Biochemist: The target is a GtrA-like protein from Actinomycetes, possibly a single domain of it, and the binder is a 76-residue minibinder.

Target: MDPWQRQVSLARATIAWSVVSTAVGAPLAARGDDFWRAFGRQQVGWAAVDVGVVVVAGALRKRRMRRSGNPYAPTVLQRERRVLRRVLLANAAADALYVAGGVWLWRAGRDRPARAGAGAGIVVQGAFLCVHDTVQALRG

Starting binder: DDDDDDDDDDEKLQIIIMFILKDYFFKYFTSPVDDDDDGDGGEAVFSIIALTTTAAKAIENDQDPAAVLAALLEAL

Structure prediction before any mutation:
């Protein structure tokens, strides 16, 4: 699988996660108690962020492909492998930071269900994406 | 003239925009001013869509990285 196709495949996986996150999160945000409502809001919100990241990445990818003379030249393909690896590692690092923030929020809000729910929600999203992006960067 | 600078700038732009979107959402949703307002959740999602659209349009119009970032920061 060439790096262009791999980037599209990974974008599709992120979109699928976003759809699942919204499908689970929206009912919880609408009908949950304080904890589950906050947890559900986090699933929907991070789904929106992930889609936004994928859209921007796609716009930049299309621009790079337009500006390359031969999109399948060995130097172009090597560039795209490097870009994908670096972007995935940067996303994983960001997600690890937000997991740390989510853990802090969860622990700081143990007697406040809405804070605990938001913290738990951030941890679920960040941990999944951190692991996924790290694994994909290493397979790379 | 080496094209590596242009590619490196776009890579940096992608990473910067990723951080802007994630940081905006994290700060917005971790500020518990009003827990029972559904509008706060909707406003954050709408803002993410607006920021994404602004950045994508600037990129599609071949704006350089500084112009894309300026447009995004103005939208914040």
């Amino acid at each position: 699988m060439d790096p262009w196709q791999r980037q599209v495949s990974l974008a599709r996986a992120t979109i699928a996660w976003s759809v699942v996150s919204t499908a689970v999160g929206a009912p919880l945000a609408a009908r949950g108690d304080d904890f589950w409502r906050a947890f559900g809001r986090q699933q929907v919100g991070w789904a929106a962020v992930d889609v936004g990241v994928v859209v921007v990445a796609g716009a930049l990818r299309k621009r790079r492909m337009r500006r390359s003379g031969n999109p399948y030249a060995p130097t172009v393909l090597q560039r795209e492998r490097r870009v994908l690896r670096r972007v995935l590692l940067a996303n994983a690092a960001a997600d690890a930071l937000y997991v740390a923030g989510g853990v802090w929020l969860w622990r700081a809000g143990r007697d406040r269900p809405a804070r605990a729910g938001a913290g738990a929600g951030i941890v679920v999203q960040g941990a999944f994406l951190c692991v996924h992006d790290t694994v994909q960067a290493l397979r790379g | 003239d080496d094209d590596d600078d242009d590619d490196d700038d776009d890579e940096k732009l992608q990473i910067i925009i990723m951080f802007i979107l994630k940081d905006y959402f994290f700060k917005y949703f971790t500020s518990p001013v009003d827990d029972d307002d559904d509008g706060d959740g909707g406003e954050a999602v709408f803002s993410i869509i607006a920021l994404t659209t602004t950045a994508a349009k600037a990129i599609e119009n071949d704006q350089d990285p500084a112009a894309v970032l300026a447009a995004l920061l103005e939208a914040l």

What is the site like?

Structural biologist: It is a helical surface, rich in small hydrophobic residues and edged with arginines. The binder lays two helices against it, joined by an acidic loop. All structures and binding effects here are predictions, with no measurements behind them. Each variant is compared with the reference, the best design so far.

Biochemist: What happens with D10E in the binder's first helix and I59V in its second?

Structural biologist: Predicted affinity is much lower. D10 originally forms a salt bridge with target R63, while I59 rests against target A59, L60 and R63. The variant cannot be placed reliably, so contacts cannot explain why these conservative edits cost so much.

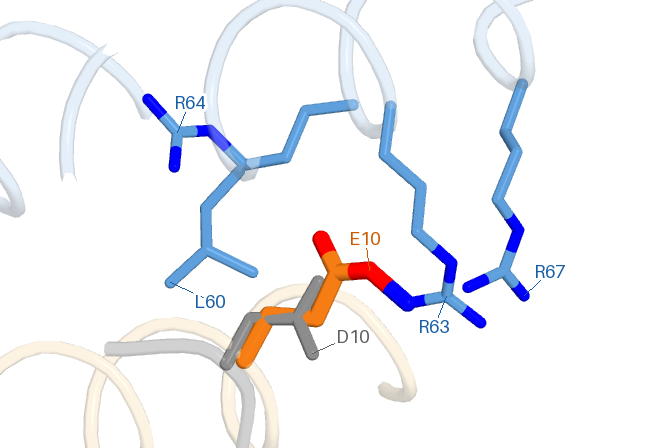
D10E near target L60, R63 and R64, with the old side chain gray, the new one orange and target residues blue. The close-ups each come from a single predicted structure, whose polar contacts are dashed; a bond that most other predictions lack is treated as absent in the text.

Biochemist: And E11V in the first helix, with D36L in the loop?

Structural biologist: Predicted binding is essentially unchanged. Valine keeps the contacts with target V83 and R86 but loses the salt bridge to R86, which appears dispensable. Neither residue at 36 engages the target steadily.

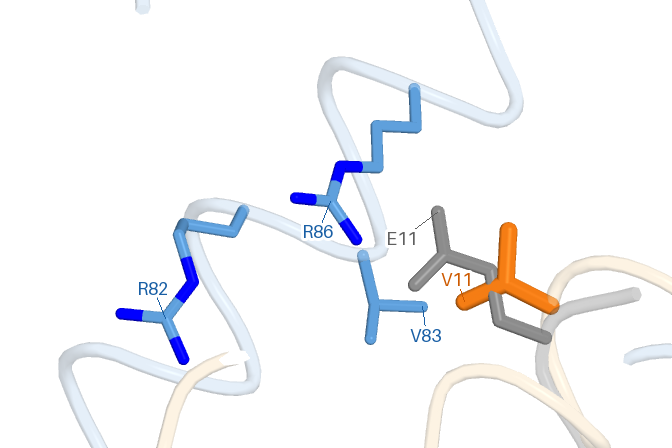
E11V with target R82, V83 and R86.

Biochemist: How about Q14L and F29N, both in the first helix?

Structural biologist: They are predicted to weaken binding. Leucine keeps glutamine's contacts with target A57, L60 and V87 and adds V56, while asparagine sits closer against target Q42. However, binder M18 and L21 lose hydrophobic contacts, which may outweigh those gains.

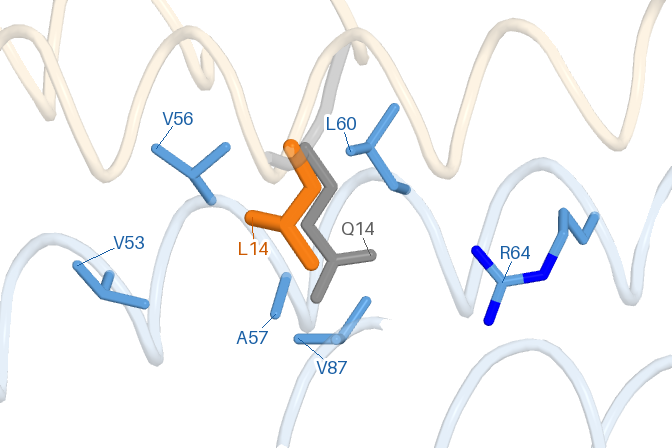
Q14L with target V56, A57, L60 and V87.

Biochemist: What do G41F and G42A do in the second helix?

Structural biologist: This pair is computed to be favorable and becomes the reference. Neither glycine has a steady contact, whereas the new phenylalanine covers target R41, V44 and G45. A flat ring plausibly suits the surface that G45 leaves open. Alanine makes no steady contact but may stabilize the helix, so either edit could contribute.

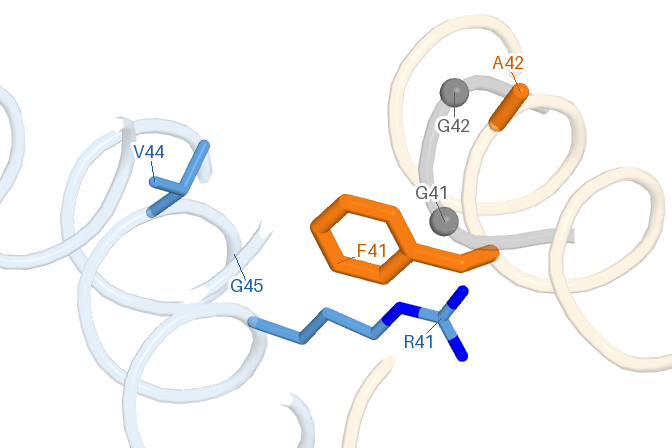
G41F and G42A with target R41, V44 and G45.

Biochemist: What about I48Y in the second helix, with D62A in the loop after it?

Structural biologist: Predicted affinity is lower. Tyrosine retains target A48 and V49, reaches G52 and hydrogen-bonds to the V49 backbone. Alanine gives up salt bridges to target R66 and R67. Binder M18, T52 and I59 also lose contacts, perhaps because the bulky ring shifts the fit.

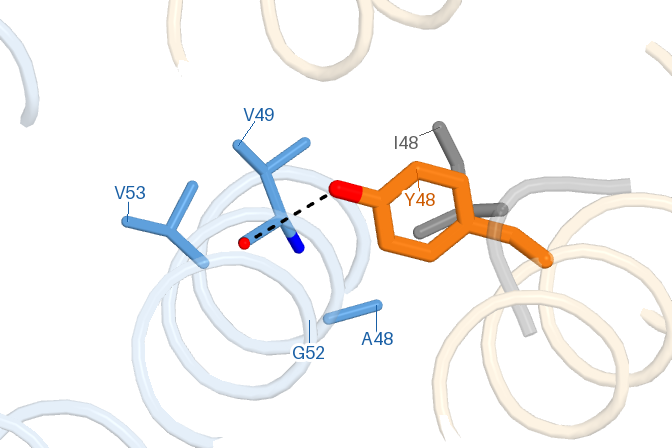
I48Y with target A48, V49 and G52.

Biochemist: Suppose the binder takes F29Y and F41L?

Structural biologist: That is computed to be unfavorable. In this reference, F29 lies against target G101, L105 and I122; tyrosine moves to R41 and Q42 instead. Leucine at 41 keeps target R41 and V44 but leaves G45. Either loss of hydrophobic coverage could matter.

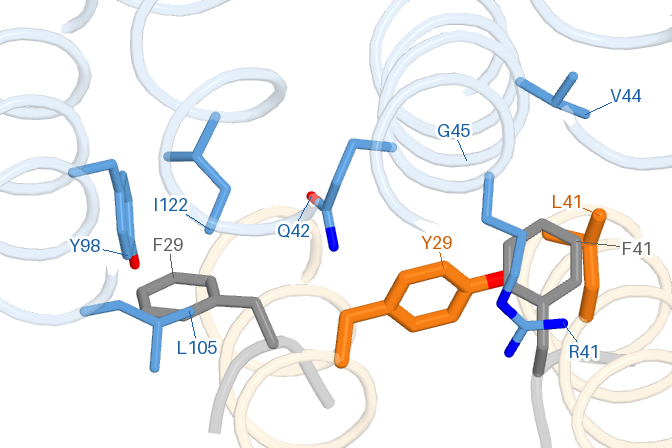
F29Y and F41L with target R41, Q42, V44, G45, L105 and I122.

Biochemist: And K22E with F25R, in the first helix?

Structural biologist: They are predicted to weaken binding greatly. Lysine lies along target W46, V49 and Y98, hydrogen-bonds to N91 and pairs with D95; glutamate engages only Y98. Arginine at 25 gains a salt bridge to target D50 but loses phenylalanine's contacts with Q42 and G45. The new charges probably fit this partly hydrophobic patch poorly.

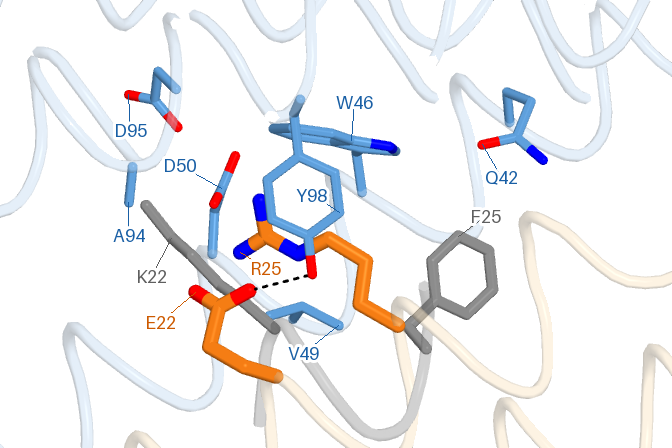
K22E and F25R with target W46, V49, D50, D95 and Y98.

Biochemist: What comes of F29S, with D35S in the loop?

Structural biologist: Predicted affinity is much higher, and both edits enter the reference. Position 29 trades its hydrophobic contacts for a hydrogen bond to target Q42. Position 35, previously unengaged, just brushes target R41, and binder D36 gains a salt bridge to target R37. A small polar side chain may suit Q42, although the edits' effects are not separated.

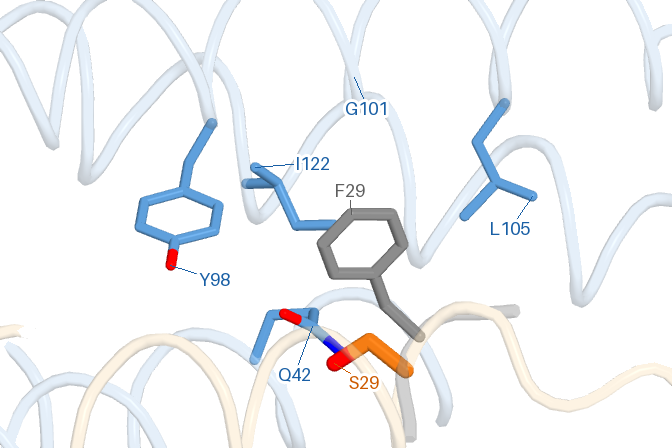
F29S with target Q42, G101, L105 and I122.

Biochemist: Do D6A in the first helix and D36G matter?

Structural biologist: They are computed to be about neutral, so the reference stays. Position 6 has no steady partner either way. D36 pairs with target R37 but also sits near the like-charged target D34. Glycine removes attraction and repulsion together, which may balance out, and makes a backbone hydrogen bond to target R41.

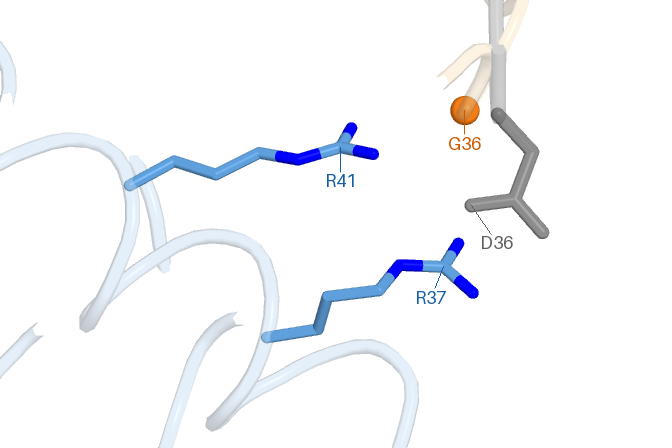
D36G with target R37 and R41.

Biochemist: How about F19L in the first helix and V33A in the loop?

Structural biologist: Predicted affinity hardly moves. Phenylalanine rests on target A94, while leucine only grazes A94 and Y98, suggesting the ring adds little. Position 33 has no lasting contact before or after.

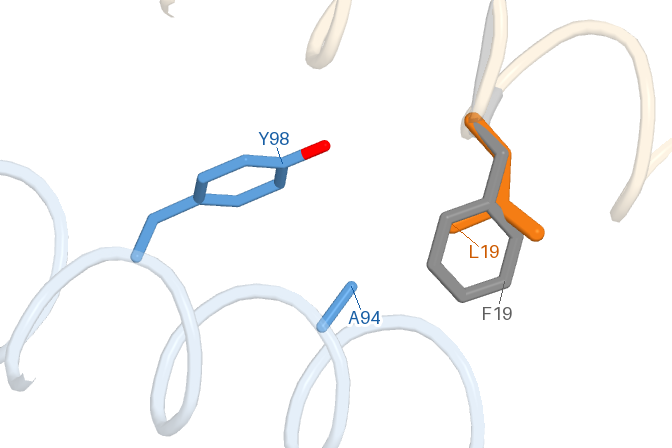
F19L with target A94 and Y98.

Biochemist: And V33A with A56V, in the second helix?

Structural biologist: There is no appreciable change in predicted binding. Position 33 remains unengaged. Alanine at 56 skims target V55 and A59, and valine settles against both plus target V56, yet the extra contact brings no evident benefit.

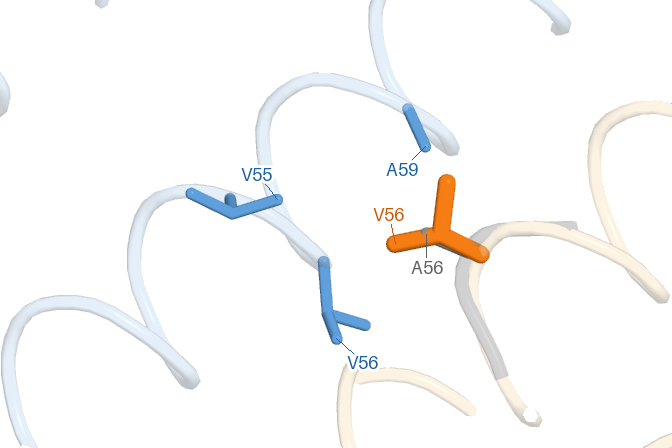
A56V with target V55, V56 and A59.

Biochemist: What of L13W in the first helix, with D36Y?

Structural biologist: The combination is computed to be unfavorable. Tryptophan, like leucine, scarcely reaches target L60. Tyrosine replaces the salt bridge to target R37 with a backbone hydrogen bond to R41, much as glycine does. Binder K22 loses target V49 and binder T52 loses target V55, so the added bulk may disturb the fit elsewhere.

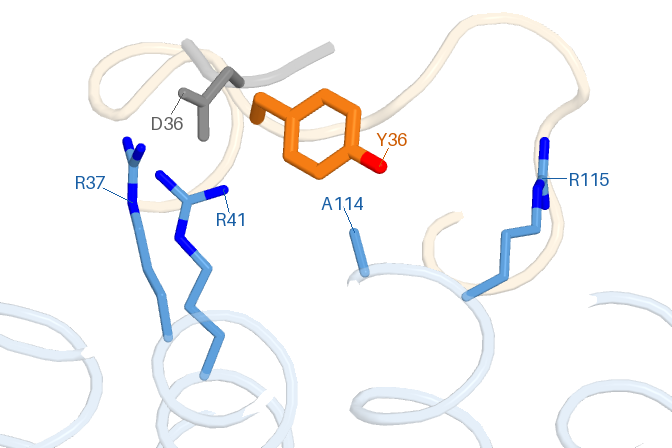
D36Y with target R37 and R41.

Biochemist: What if S29F restores the phenylalanine, alongside D36G?

Structural biologist: Predicted affinity is far lower. The ring lies against target R41 and Q42 without serine's hydrogen bond, and binder F26 loses target W46. Glycine gives up the R37 salt bridge and only skirts the target. Since D36G is tolerated alongside D6A, losing serine is the likelier cause.

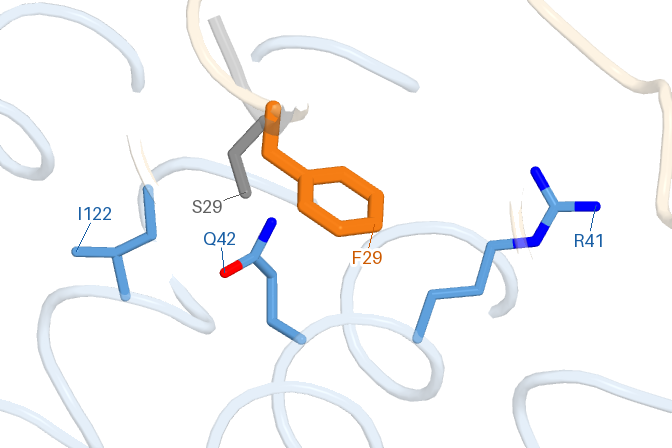
S29F with target R41, Q42 and I122.

Biochemist: And K22E with T30Q, also in the first helix?

Structural biologist: These edits are predicted to weaken binding. Glutamate keeps target W46 and Y98, loses V49 and N91, and puts a negative charge beside D95, where lysine forms a salt bridge. Position 30 is marginal either way, brushing target R115. Both variants containing K22E fare worse, which points to the charge reversal.

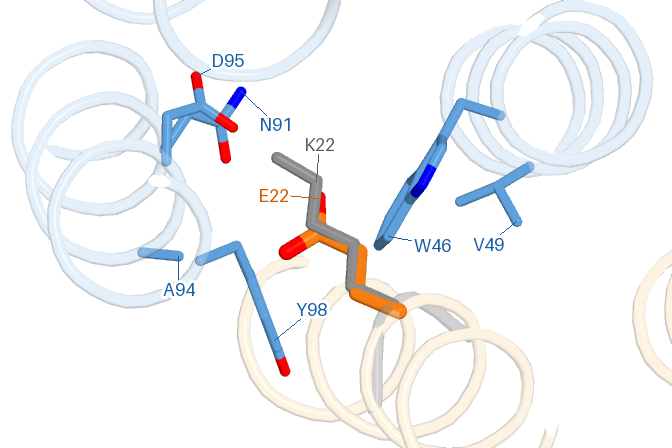
K22E with target W46, N91, D95 and Y98.

Biochemist: How do F26I and I59W fare, one in each helix?

Structural biologist: They are computed to be strongly unfavorable. Isoleucine at 26 keeps target W46, Y98 and I122 but loses G101. Tryptophan retains target A59 and L60, adds V56, and switches the backbone hydrogen bond from R63 to R66. Binder M18 and L21 lose contacts too, suggesting a poorer overall fit, though neither edit is isolated.

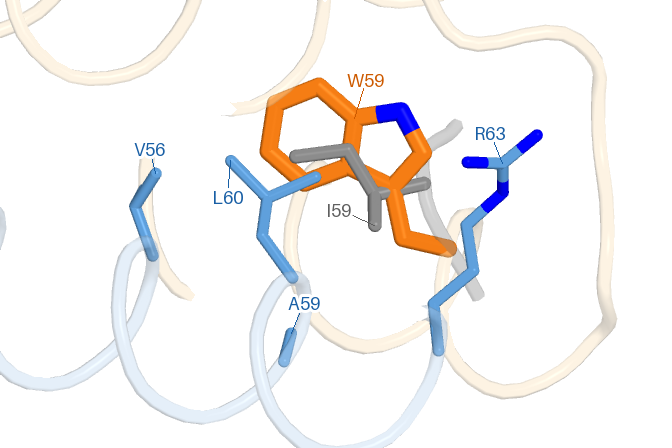
I59W with target V56, A59, L60 and R63.

Biochemist: What about I48V with D62G?

Structural biologist: Predicted binding stays about level. Valine preserves the contacts with target A48 and V49, while glycine drops the salt bridges to target R66 and R67. Those bridges seem expendable, making tyrosine the likelier problem in the I48Y and D62A variant.

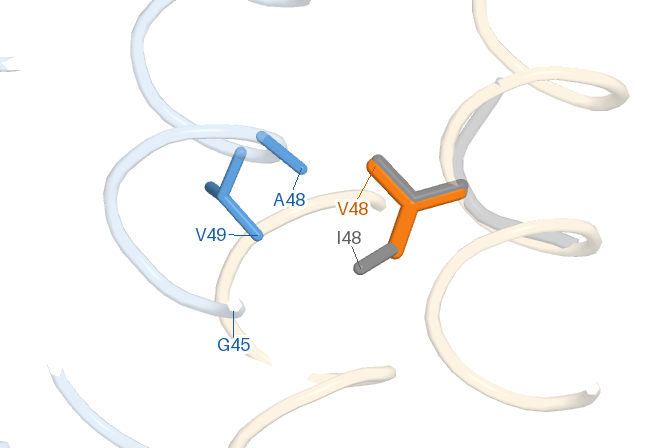
I48V with target G45, A48 and V49.

Biochemist: Which design is best overall?

Structural biologist: The one carrying F29S, D35S, G41F and G42A. Its predicted affinity is much higher than the starting binder's, and its interface is modelled with confidence.

Final binder: DDDDDDDDDDEKLQIIIMFILKDYFFKYSTSPVDSDDDGDFAEAVFSIIALTTTAAKAIENDQDPAAVLAALLEAL

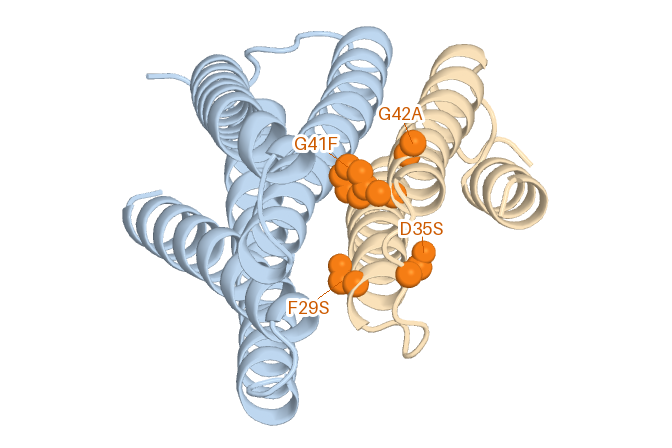
The final complex, with the target pale blue, the binder pale orange and side chains that differ from the start as orange spheres.

Biochemist: So what does this target want from a binder?

Structural biologist: The predictions favor a hydrophobic face built from binder M18, L21, F25 and F26, with lysine at 22 reaching target N91 and D95. They favor serine at 29 for target Q42, phenylalanine at 41 over target V44 and G45, and a modest branched side chain at 48. Binder D10 and I59, beside target L60 and R63, seem best retained. The salt bridges from binder positions 11, 36 and 62 appear optional.

Because the edits come in pairs, these preferences are inferences. The features to avoid are a negative charge at 22, an aromatic ring at 29 and probably arginine at 25, along with bulk at 48 or 59 that may loosen the hydrophobic face.